Researcher: The target is RPB15.9 from Arabidopsis: MSGEEEENAAELKIGDEFLKAKCLMNCEVSLILEHKFEQLQQVSEDPMNQVSQVFEKSLQYVKRFSRYKNPDAVRQVREILSRHQLTEFELCVLGNLCPETVEEAVAMVPSLKTKGRAHDDEAIEKMLNDLSLVKRFE

The starting minibinder is: GDLDERLMDMAESVIELLKESRDPEDTRILQSLFISVLADMIRNGADPEEPKRLRKRFREALRRAQ

A model of the two together, with the target as the first chain:
């Protein structure tokens, strides 16, 4: 019985409905929440008093765990990852955790190596190299 | 640890926000945040039962936010 709690996308236990859901990376959510806060700043003299505690905690979380800060970099990361025939969940895990090697990427997302998928080591390495360039020049 | 506590606090906050959400855009953001927090919990070695409980609560809140 494959009841292990490893980081396999099919075995992540998030639920099948989340495997098909559109996912936003932490860096994307950060930009959305920052934009909402900026809009509030335009109409309020004390915008911090106008946000809920949960909004504030959410923004703190995504800013802390976001690996890309520049909006152009975030767009490029989404673009790069979208080319690689990833599920939305796989895309978000890779974009959030930013593995540096093929071995790390497969450990984080074992479903990349599921039989019948087109993710050989060379393809994964190219993806990671493209992402590293975005981070380097961010 | 401190990271586990922050992740749990965030997951619970997302679930509570979802219960009060009326904006479909906010629901999409909350769903994405929840998935991200669960993934981080799993990567950090959280007790497998915690993500399962949180996922059930989130699913119930999502249905009601419908």
């Amino acid at each position: 019985m494959s009841g292990e709690e490893e980081e396999n996308a099919a075995e992540l236990k998030i639920g099948d409905e989340f495997l098909k859901a559109k996912c936003l990376m932490n860096c994307e959510v950060s930009l959305i929440l920052e934009h909402k806060f900026e809009q509030l700043q335009q109409v309020s003299e004390d915008p911090m008093n106008q946000v809920s505690q949960v909004f504030e905690k959410s923004l703190q979380y995504v800013k802390r765990f976001s690996r890309y800060k520049n909006p152009d970099a975030v767009r490029q990361v989404r673009e790069i990852l979208s080319r690689h025939q990833l599920t939305e969940f796989e895309l978000c895990v890779l974009g959030n955790l930013c593995p540096e090697t093929v071995e790390e990427a497969v450990a984080m997302v074992p479903s990349l190596k599921t039989k019948g998928r087109a993710h050989d080591d060379e393809a994964i390495e190219k993806m990671l190299n493209d992402l590293s360039l975005v981070k380097r020049f961010e | 640890g401190d990271l586990d506590e922050r992740l749990m606090d965030m997951a619970e906050s997302v679930i509570e926000l979802l219960k009060e959400s009326r904006d479909p855009e906010d629901t999409r953001i909350l769903q994405s945040l929840f998935i991200s927090v669960l993934a981080d919990m799993i990567r950090n070695g959280a007790d497998p039962e915690e993500p399962k409980r949180l996922r059930k609560r989130f699913r119930e809140a999502l249905r009601r936010a419908q």

Modeller: Every structure and binding outcome here is computed, not measured.

Researcher: The first round makes the binder swaps Arg28→Glu/Ile42→Arg, both in helix 2. What do the old residues touch, and what happens?

Modeller: The starting design has no reliable placement on the target, so its contacts are unknown. The variant ranks about the same and is equally unsettled. The start remains the template, the best design so far, on which each round builds.

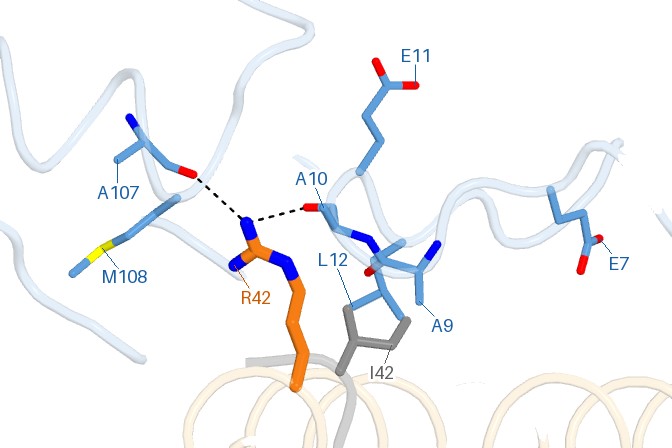
Ile42→Arg near target Glu11, Leu12 and Met108, with the old side chain gray, the new one orange and target residues blue. Dashes in these pictures mark polar contacts in a single prediction; the text counts only contacts that most of the models share.

Researcher: What about Gln31→Tyr/Leu33→Tyr, putting two aromatic rings on helix 2?

Modeller: Again there are no trustworthy contacts to start from, and this pair ranks worse. The binder still finds no definite position, so contacts cannot explain the drop.

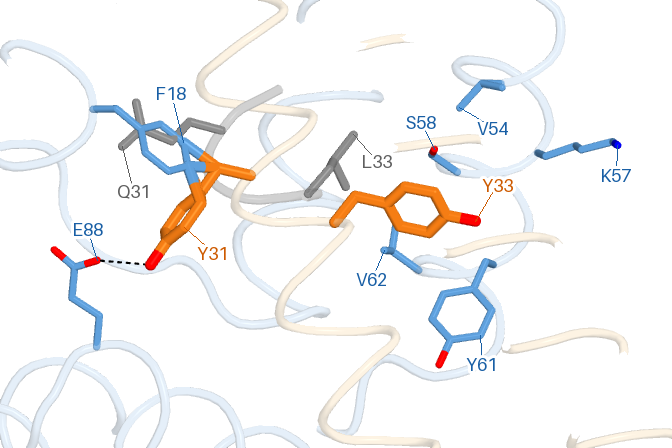
Gln31→Tyr/Leu33→Tyr with target Phe18, Ser58, Tyr61 and Val62.

Researcher: And Arg28→Leu/Lys52→Arg, in helices 2 and 3 of that same unplaced template?

Modeller: This design is predicted to bind far more tightly and becomes the template. It now docks with confidence, Leu28 resting against target Lys22 and Leu24, while Arg52 has no consistent partner. Leucine plausibly suits the target's leucine and the hydrocarbon stem of its lysine, whose charge could repel arginine. Neither swap is tested alone, however.

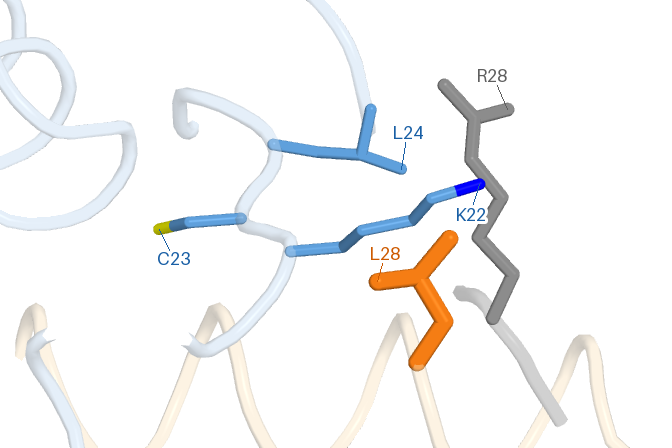
Arg28→Leu beside target Lys22, Cys23 and Leu24.

Researcher: Next is Ile29→Ser/Leu30→Trp, in helix 2.

Modeller: Ile29 grazes target Val29, Leu33 and Ser58, and Leu30 lies against target Val54. The variant comes out far behind in the prediction. Ser29 makes only faint contacts, Trp30 meets target Leu33 and Phe55, and the binder shifts, its Leu17 leaving target Gln53 and Lys57 for Phe55. Adding a bulky ring while removing the neighbouring hydrophobic side chain may unseat the helix.

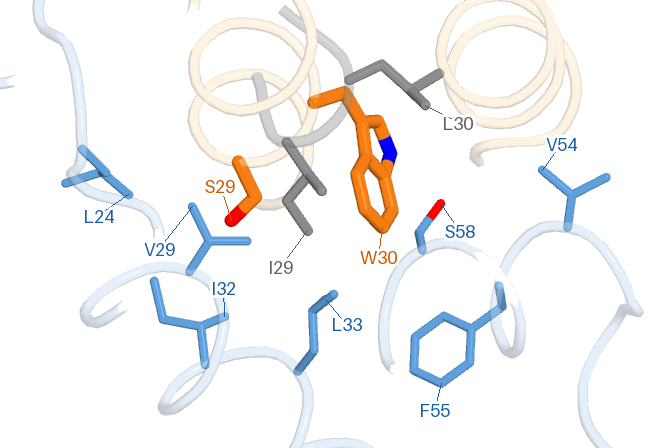
Ile29→Ser/Leu30→Trp among target Val29, Leu33, Val54 and Phe55.

Researcher: How does helix 1 respond to Leu3→Ala/Ser13→His?

Modeller: Leu3 sits against target Phe65, and Ser13 just reaches target Lys57. By the model, the variant is far less likely to bind. Ala3 loses its partner, His13 presses against target Val54 and Lys57, and binder Leu17 loses target Gln53 and Lys57. Either reduced hydrophobic contact or the replacement of serine could be responsible.

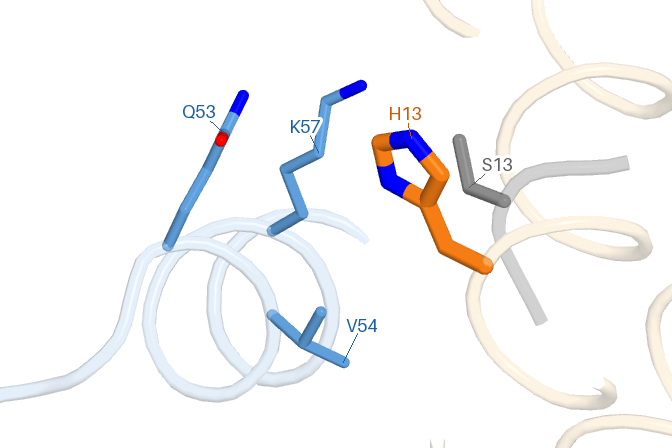
Ser13→His near target Gln53, Val54 and Lys57.

Researcher: And Ser13→Ala alone, replacing that light touch on target Lys57?

Modeller: It ranks far worse. Ala13 skims target Val54, binder Met10 loses target Tyr61, and binder Arg6 loses target Arg64. Perhaps a small polar side chain helps seat helix 1, although serine's sparse contacts do not explain so large an effect.

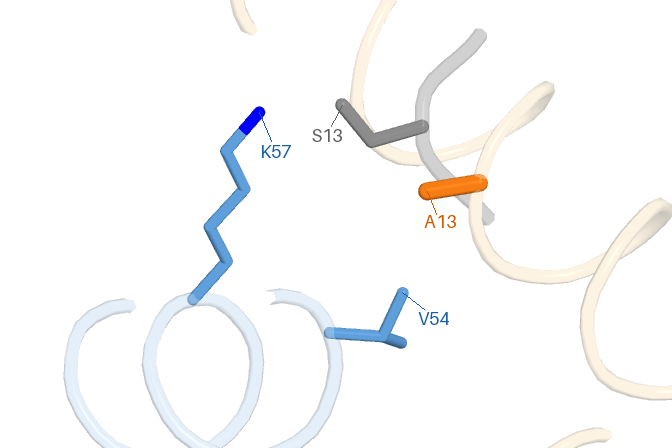
Ser13→Ala beside target Val54 and Lys57.

Researcher: What about Leu28→Lys/Arg43→Lys, toward opposite ends of helix 2?

Modeller: Leu28 touches target Lys22 and Leu24. Arg43 forms a salt bridge with target Glu104, hydrogen-bonds to the target's Leu97 backbone and lies along its Leu97 and Met108. Predicted binding is far weaker, and no dependable placement survives. Lys28 may repel target Lys22, while Lys43 keeps the charge but lacks arginine's broad hydrogen-bonding group. Their effects cannot be separated.

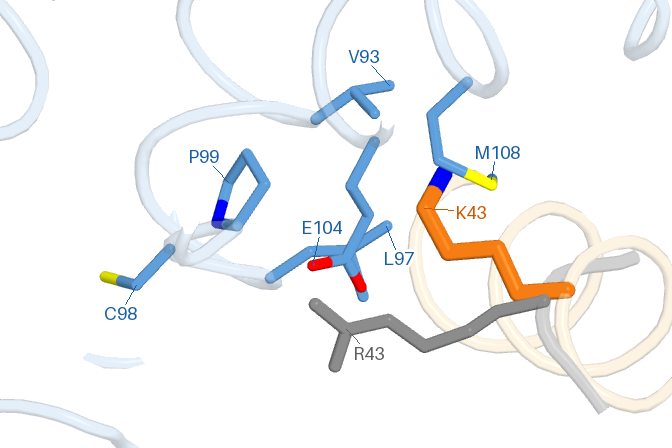
Arg43→Lys, laid onto the template's pose, with target Leu97, Glu104 and Met108.

Researcher: Then Ile29→Tyr/Phe58→Ile?

Modeller: Ile29 has only its glancing contacts, and Phe58, in helix 3, leans on target Phe18. This pair ranks far worse, with no settled pose from which to read contacts. Tyrosine may be too large at 29, or losing the ring at 58 may disturb packing.

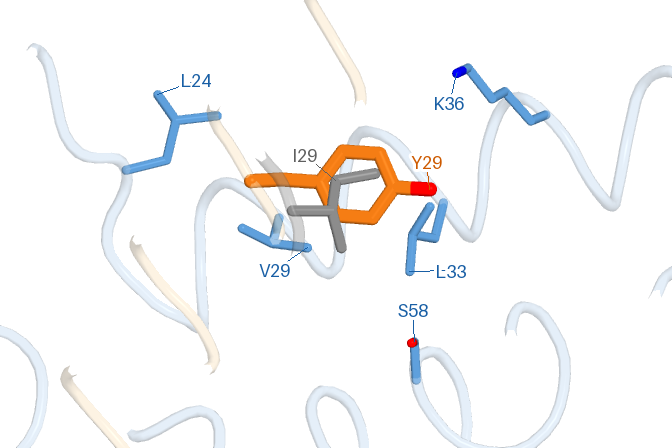
Ile29→Tyr near target Val29, Leu33, Lys36 and Ser58.

Researcher: Suppose the ring beside target Phe18 takes a hydroxyl, with Phe58→Tyr.

Modeller: That comes out ahead in the prediction and is carried forward. Tyr58 has no persistent target contact in this structure, and binder Arg55 loses a hydrogen bond to the backbone of target Lys13. The contacts do not explain the gain.

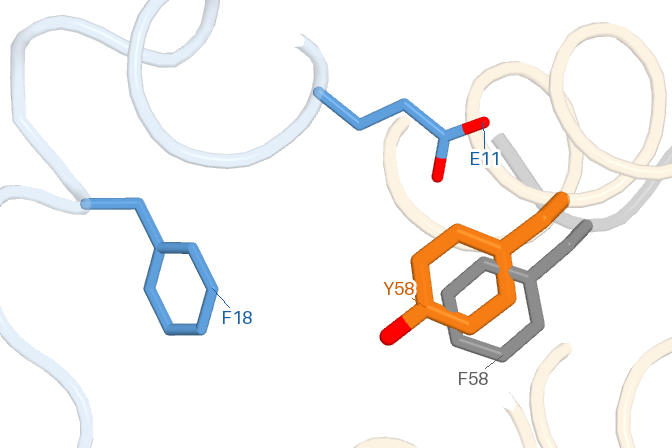
Phe58→Tyr with target Glu11 and Phe18.

Researcher: What does Leu28→Tyr/Arg59→Thr do to this template?

Modeller: Leu28 still meets target Lys22 and Leu24, while Arg59, in helix 3, has no regular partner. The variant is predicted to bind far more weakly. Tyr28 keeps the same neighbours, but binder Leu17 loses target Lys57 and binder Leu33 loses target Val62. The site may prefer a purely hydrophobic side chain of leucine's size, or threonine may destabilise its helix.

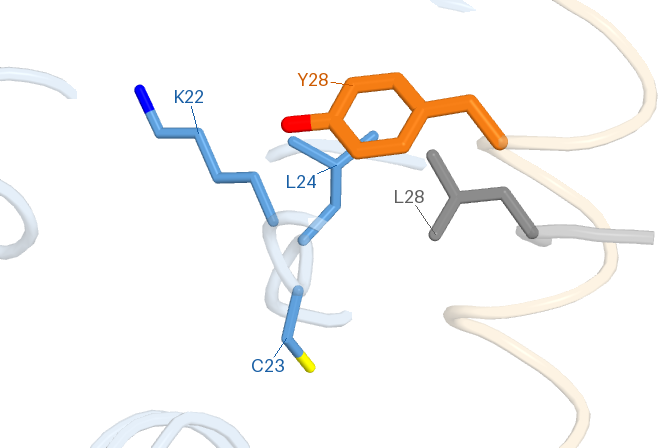
Leu28→Tyr beside target Lys22, Cys23 and Leu24.

Researcher: Next comes Leu33→Ile/Asp40→Asn, in helix 2.

Modeller: Binder Leu33 nestles against target Ser58, Tyr61 and Val62, and Asp40 brushes target Tyr61, Phe65 and Leu97. The pair ranks better and becomes the template. Ile33 retains leucine's partners, while Asn40 hydrogen-bonds to target Tyr61 and rests on target Phe65. The backbone of binder Val37 also bonds to that tyrosine, although binder Asp9 loses its salt bridge to target Lys57. A neutral amide probably suits this largely hydrophobic patch better than a charge, but the gain belongs to the pair.

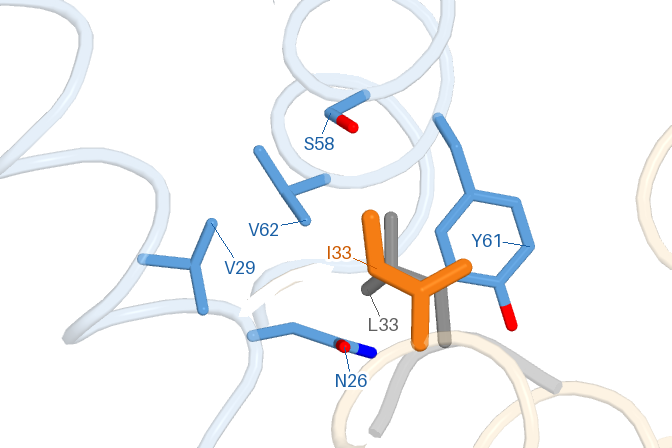
Leu33→Ile among target Ser58, Tyr61 and Val62.

Researcher: And Gln31→Arg/Ile42→Val, on the same helix?

Modeller: Gln31 hydrogen-bonds to the backbone of target Lys22, and Ile42 touches target Leu12 and Met108. The prediction is about level, so the template stays. Arg31 keeps the bond and adds target Phe18 and Ala21, whereas Val42 loses target Leu12 and binder Ile35 loses target Cys23. These changes may be minor, or may cancel.

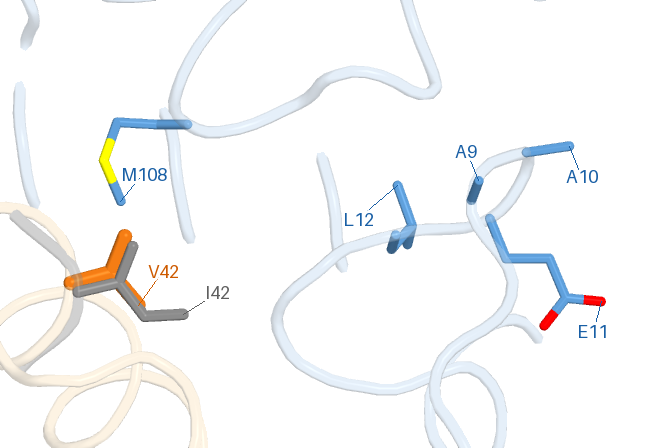
Ile42→Val near target Leu12 and Met108.

Researcher: How about Asp4→Glu, in helix 1?

Modeller: Asp4 has no lasting contact with the target. By the model, the variant is about as likely to bind as the template, which is retained. Glu4 finds no partner either. Lengthening an acidic side chain by one carbon, away from the interface, presumably changes little.

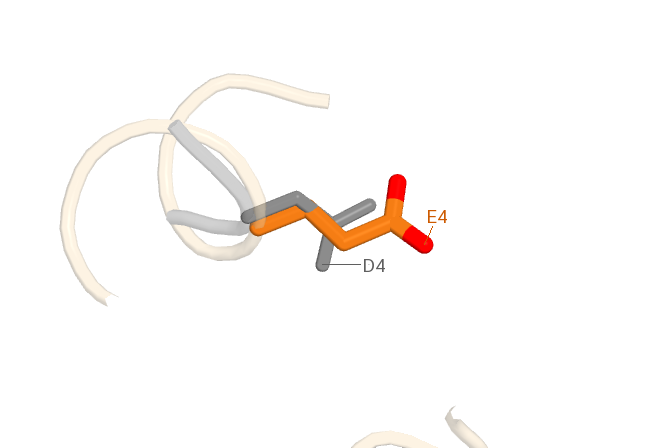
Asp4→Glu, with no target residue close enough to be drawn.

Researcher: What does Ile42→Val do alone, shortening the side chain against target Leu12 and Met108?

Modeller: It ranks about the same and is not kept. Val42 holds on to target Met108, and binder Gln31 picks up target Phe18. Valine is still branched and hydrophobic, and reaching target Leu12 appears dispensable.

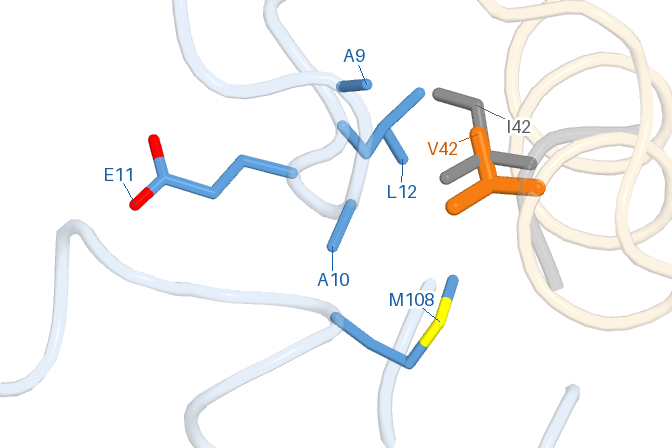
Ile42→Val beside target Glu11, Leu12 and Met108.

Researcher: And Leu30→Ala/Ile35→Leu, both in helix 2?

Modeller: Leu30 rests on target Val54, and Ile35 fits against target Phe18, Cys23 and Phe89. The pair comes out roughly even in the prediction, leaving the template unchanged. Ala30 no longer holds a contact, while Leu35 keeps both phenylalanines and trades target Cys23 for Ile14 and Val93. Elsewhere, binder Asp9 regains its salt bridge to target Lys57 and binder Leu3 loses target Phe65. This hydrophobic patch seems to accept either isomer at 35, though a gain there could be hiding a loss at 30.

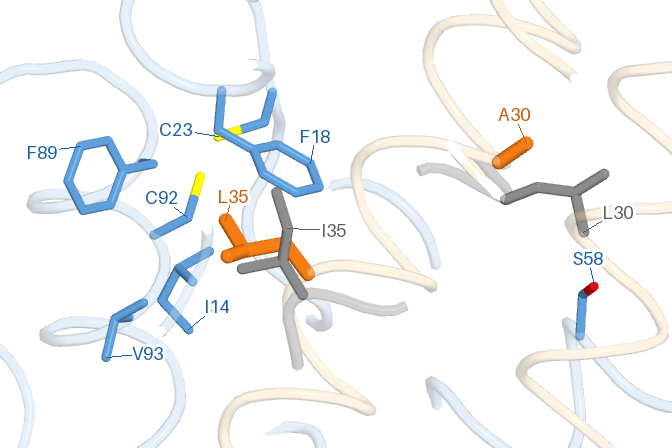
Leu30→Ala/Ile35→Leu with target Ile14, Phe18, Cys23, Phe89 and Val93.

Researcher: What happens with Arg6→Asp, a charge reversal in helix 1?

Modeller: Arg6 lies against target Arg64, bringing two positive charges close together. The variant is predicted to bind about as tightly, and the swap is not carried forward. Asp6 does form a salt bridge with target Arg64. Water may screen these charges, or the new attraction may only make up for the packing that the long arginine provides.

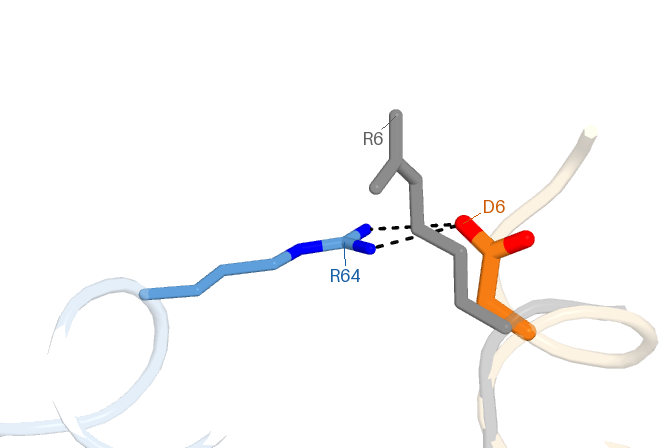
Arg6→Asp beside target Arg64.

Researcher: And the combination Arg6→Asp/Gln31→Arg?

Modeller: In the template, Arg6 still sits beside target Arg64 and Gln31 bonds to the backbone of target Lys22. The ranking hardly moves, so neither swap is kept. Asp6 makes its salt bridge, and Arg31 preserves the backbone bond while reaching target Phe18 and Ala21, but binder Ala39 loses target Val93. The added contacts apparently bring little net benefit.

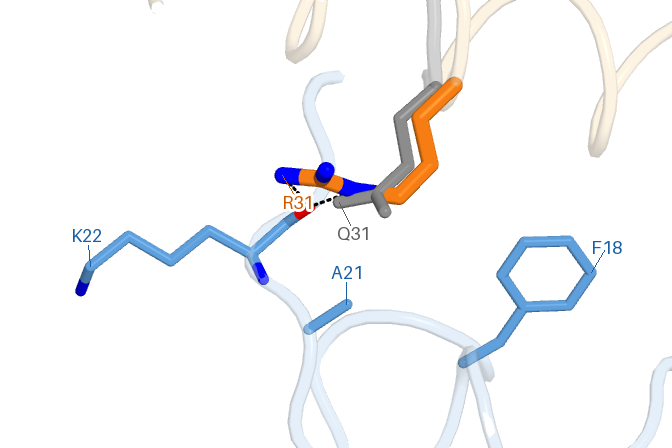
Gln31→Arg with target Phe18, Ala21 and Lys22.

Researcher: Which design is best overall?

Modeller: It is the template carrying Arg28→Leu/Leu33→Ile/Asp40→Asn/Lys52→Arg/Phe58→Tyr, which ranks far better than the start and has a confidently predicted interface. Its sequence is: GDLDERLMDMAESVIELLKESRDPEDTLILQSIFISVLANMIRNGADPEEPRRLRKRYREALRRAQ

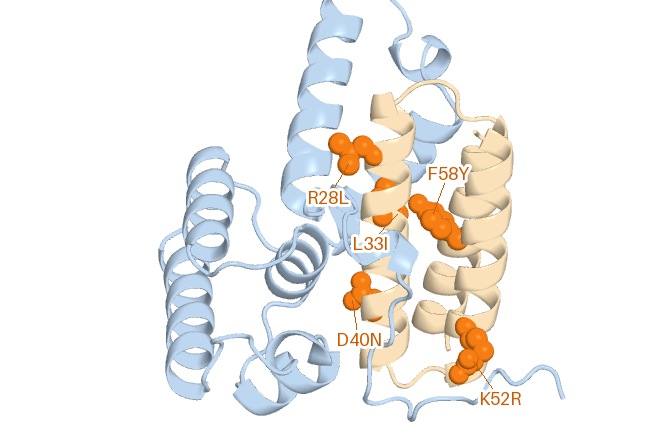
The whole final complex, with the target pale blue, the binder pale orange and the side chains that differ from the start as orange spheres.

Researcher: So what does this target want from a binder?

Modeller: The predictions favor a mostly hydrophobic face on helix 2, built from medium-sized aliphatic side chains. Binder Leu28 covers target Lys22 and Leu24, Ile33 meets target Ser58, Tyr61 and Val62, and Ile35 sits against target Phe18, Cys23 and Phe89. Leucine also appears acceptable at 35, and either isoleucine or valine serves at 42, beside target Met108.

Polar groups on that helix supply specific bonds. Binder Gln31 and Ser32 reach the target backbone at Lys22 and Leu24, the neutral Ser36 and Asn40 bond to target Tyr61, and Arg43 pairs with target Glu104. Helix 1 adds hydrophobic support through Leu3, Met10 and Leu17, and the model prefers serine at 13. In helix 3 it favors tyrosine at 58, which touches target Phe18 in the final structure, where Arg52 also forms a salt bridge with target Glu6.

The clearest thing to avoid is alanine at 13, which ranks far worse by itself. The predictions also disfavor lysine or tyrosine at 28, serine or tyrosine at 29, tryptophan at 30, histidine at 13, lysine at 43 and isoleucine at 58, though each comes paired with another swap and cannot be blamed alone. An extra salt bridge from position 6, or extra packing from 31, offers no predicted advantage.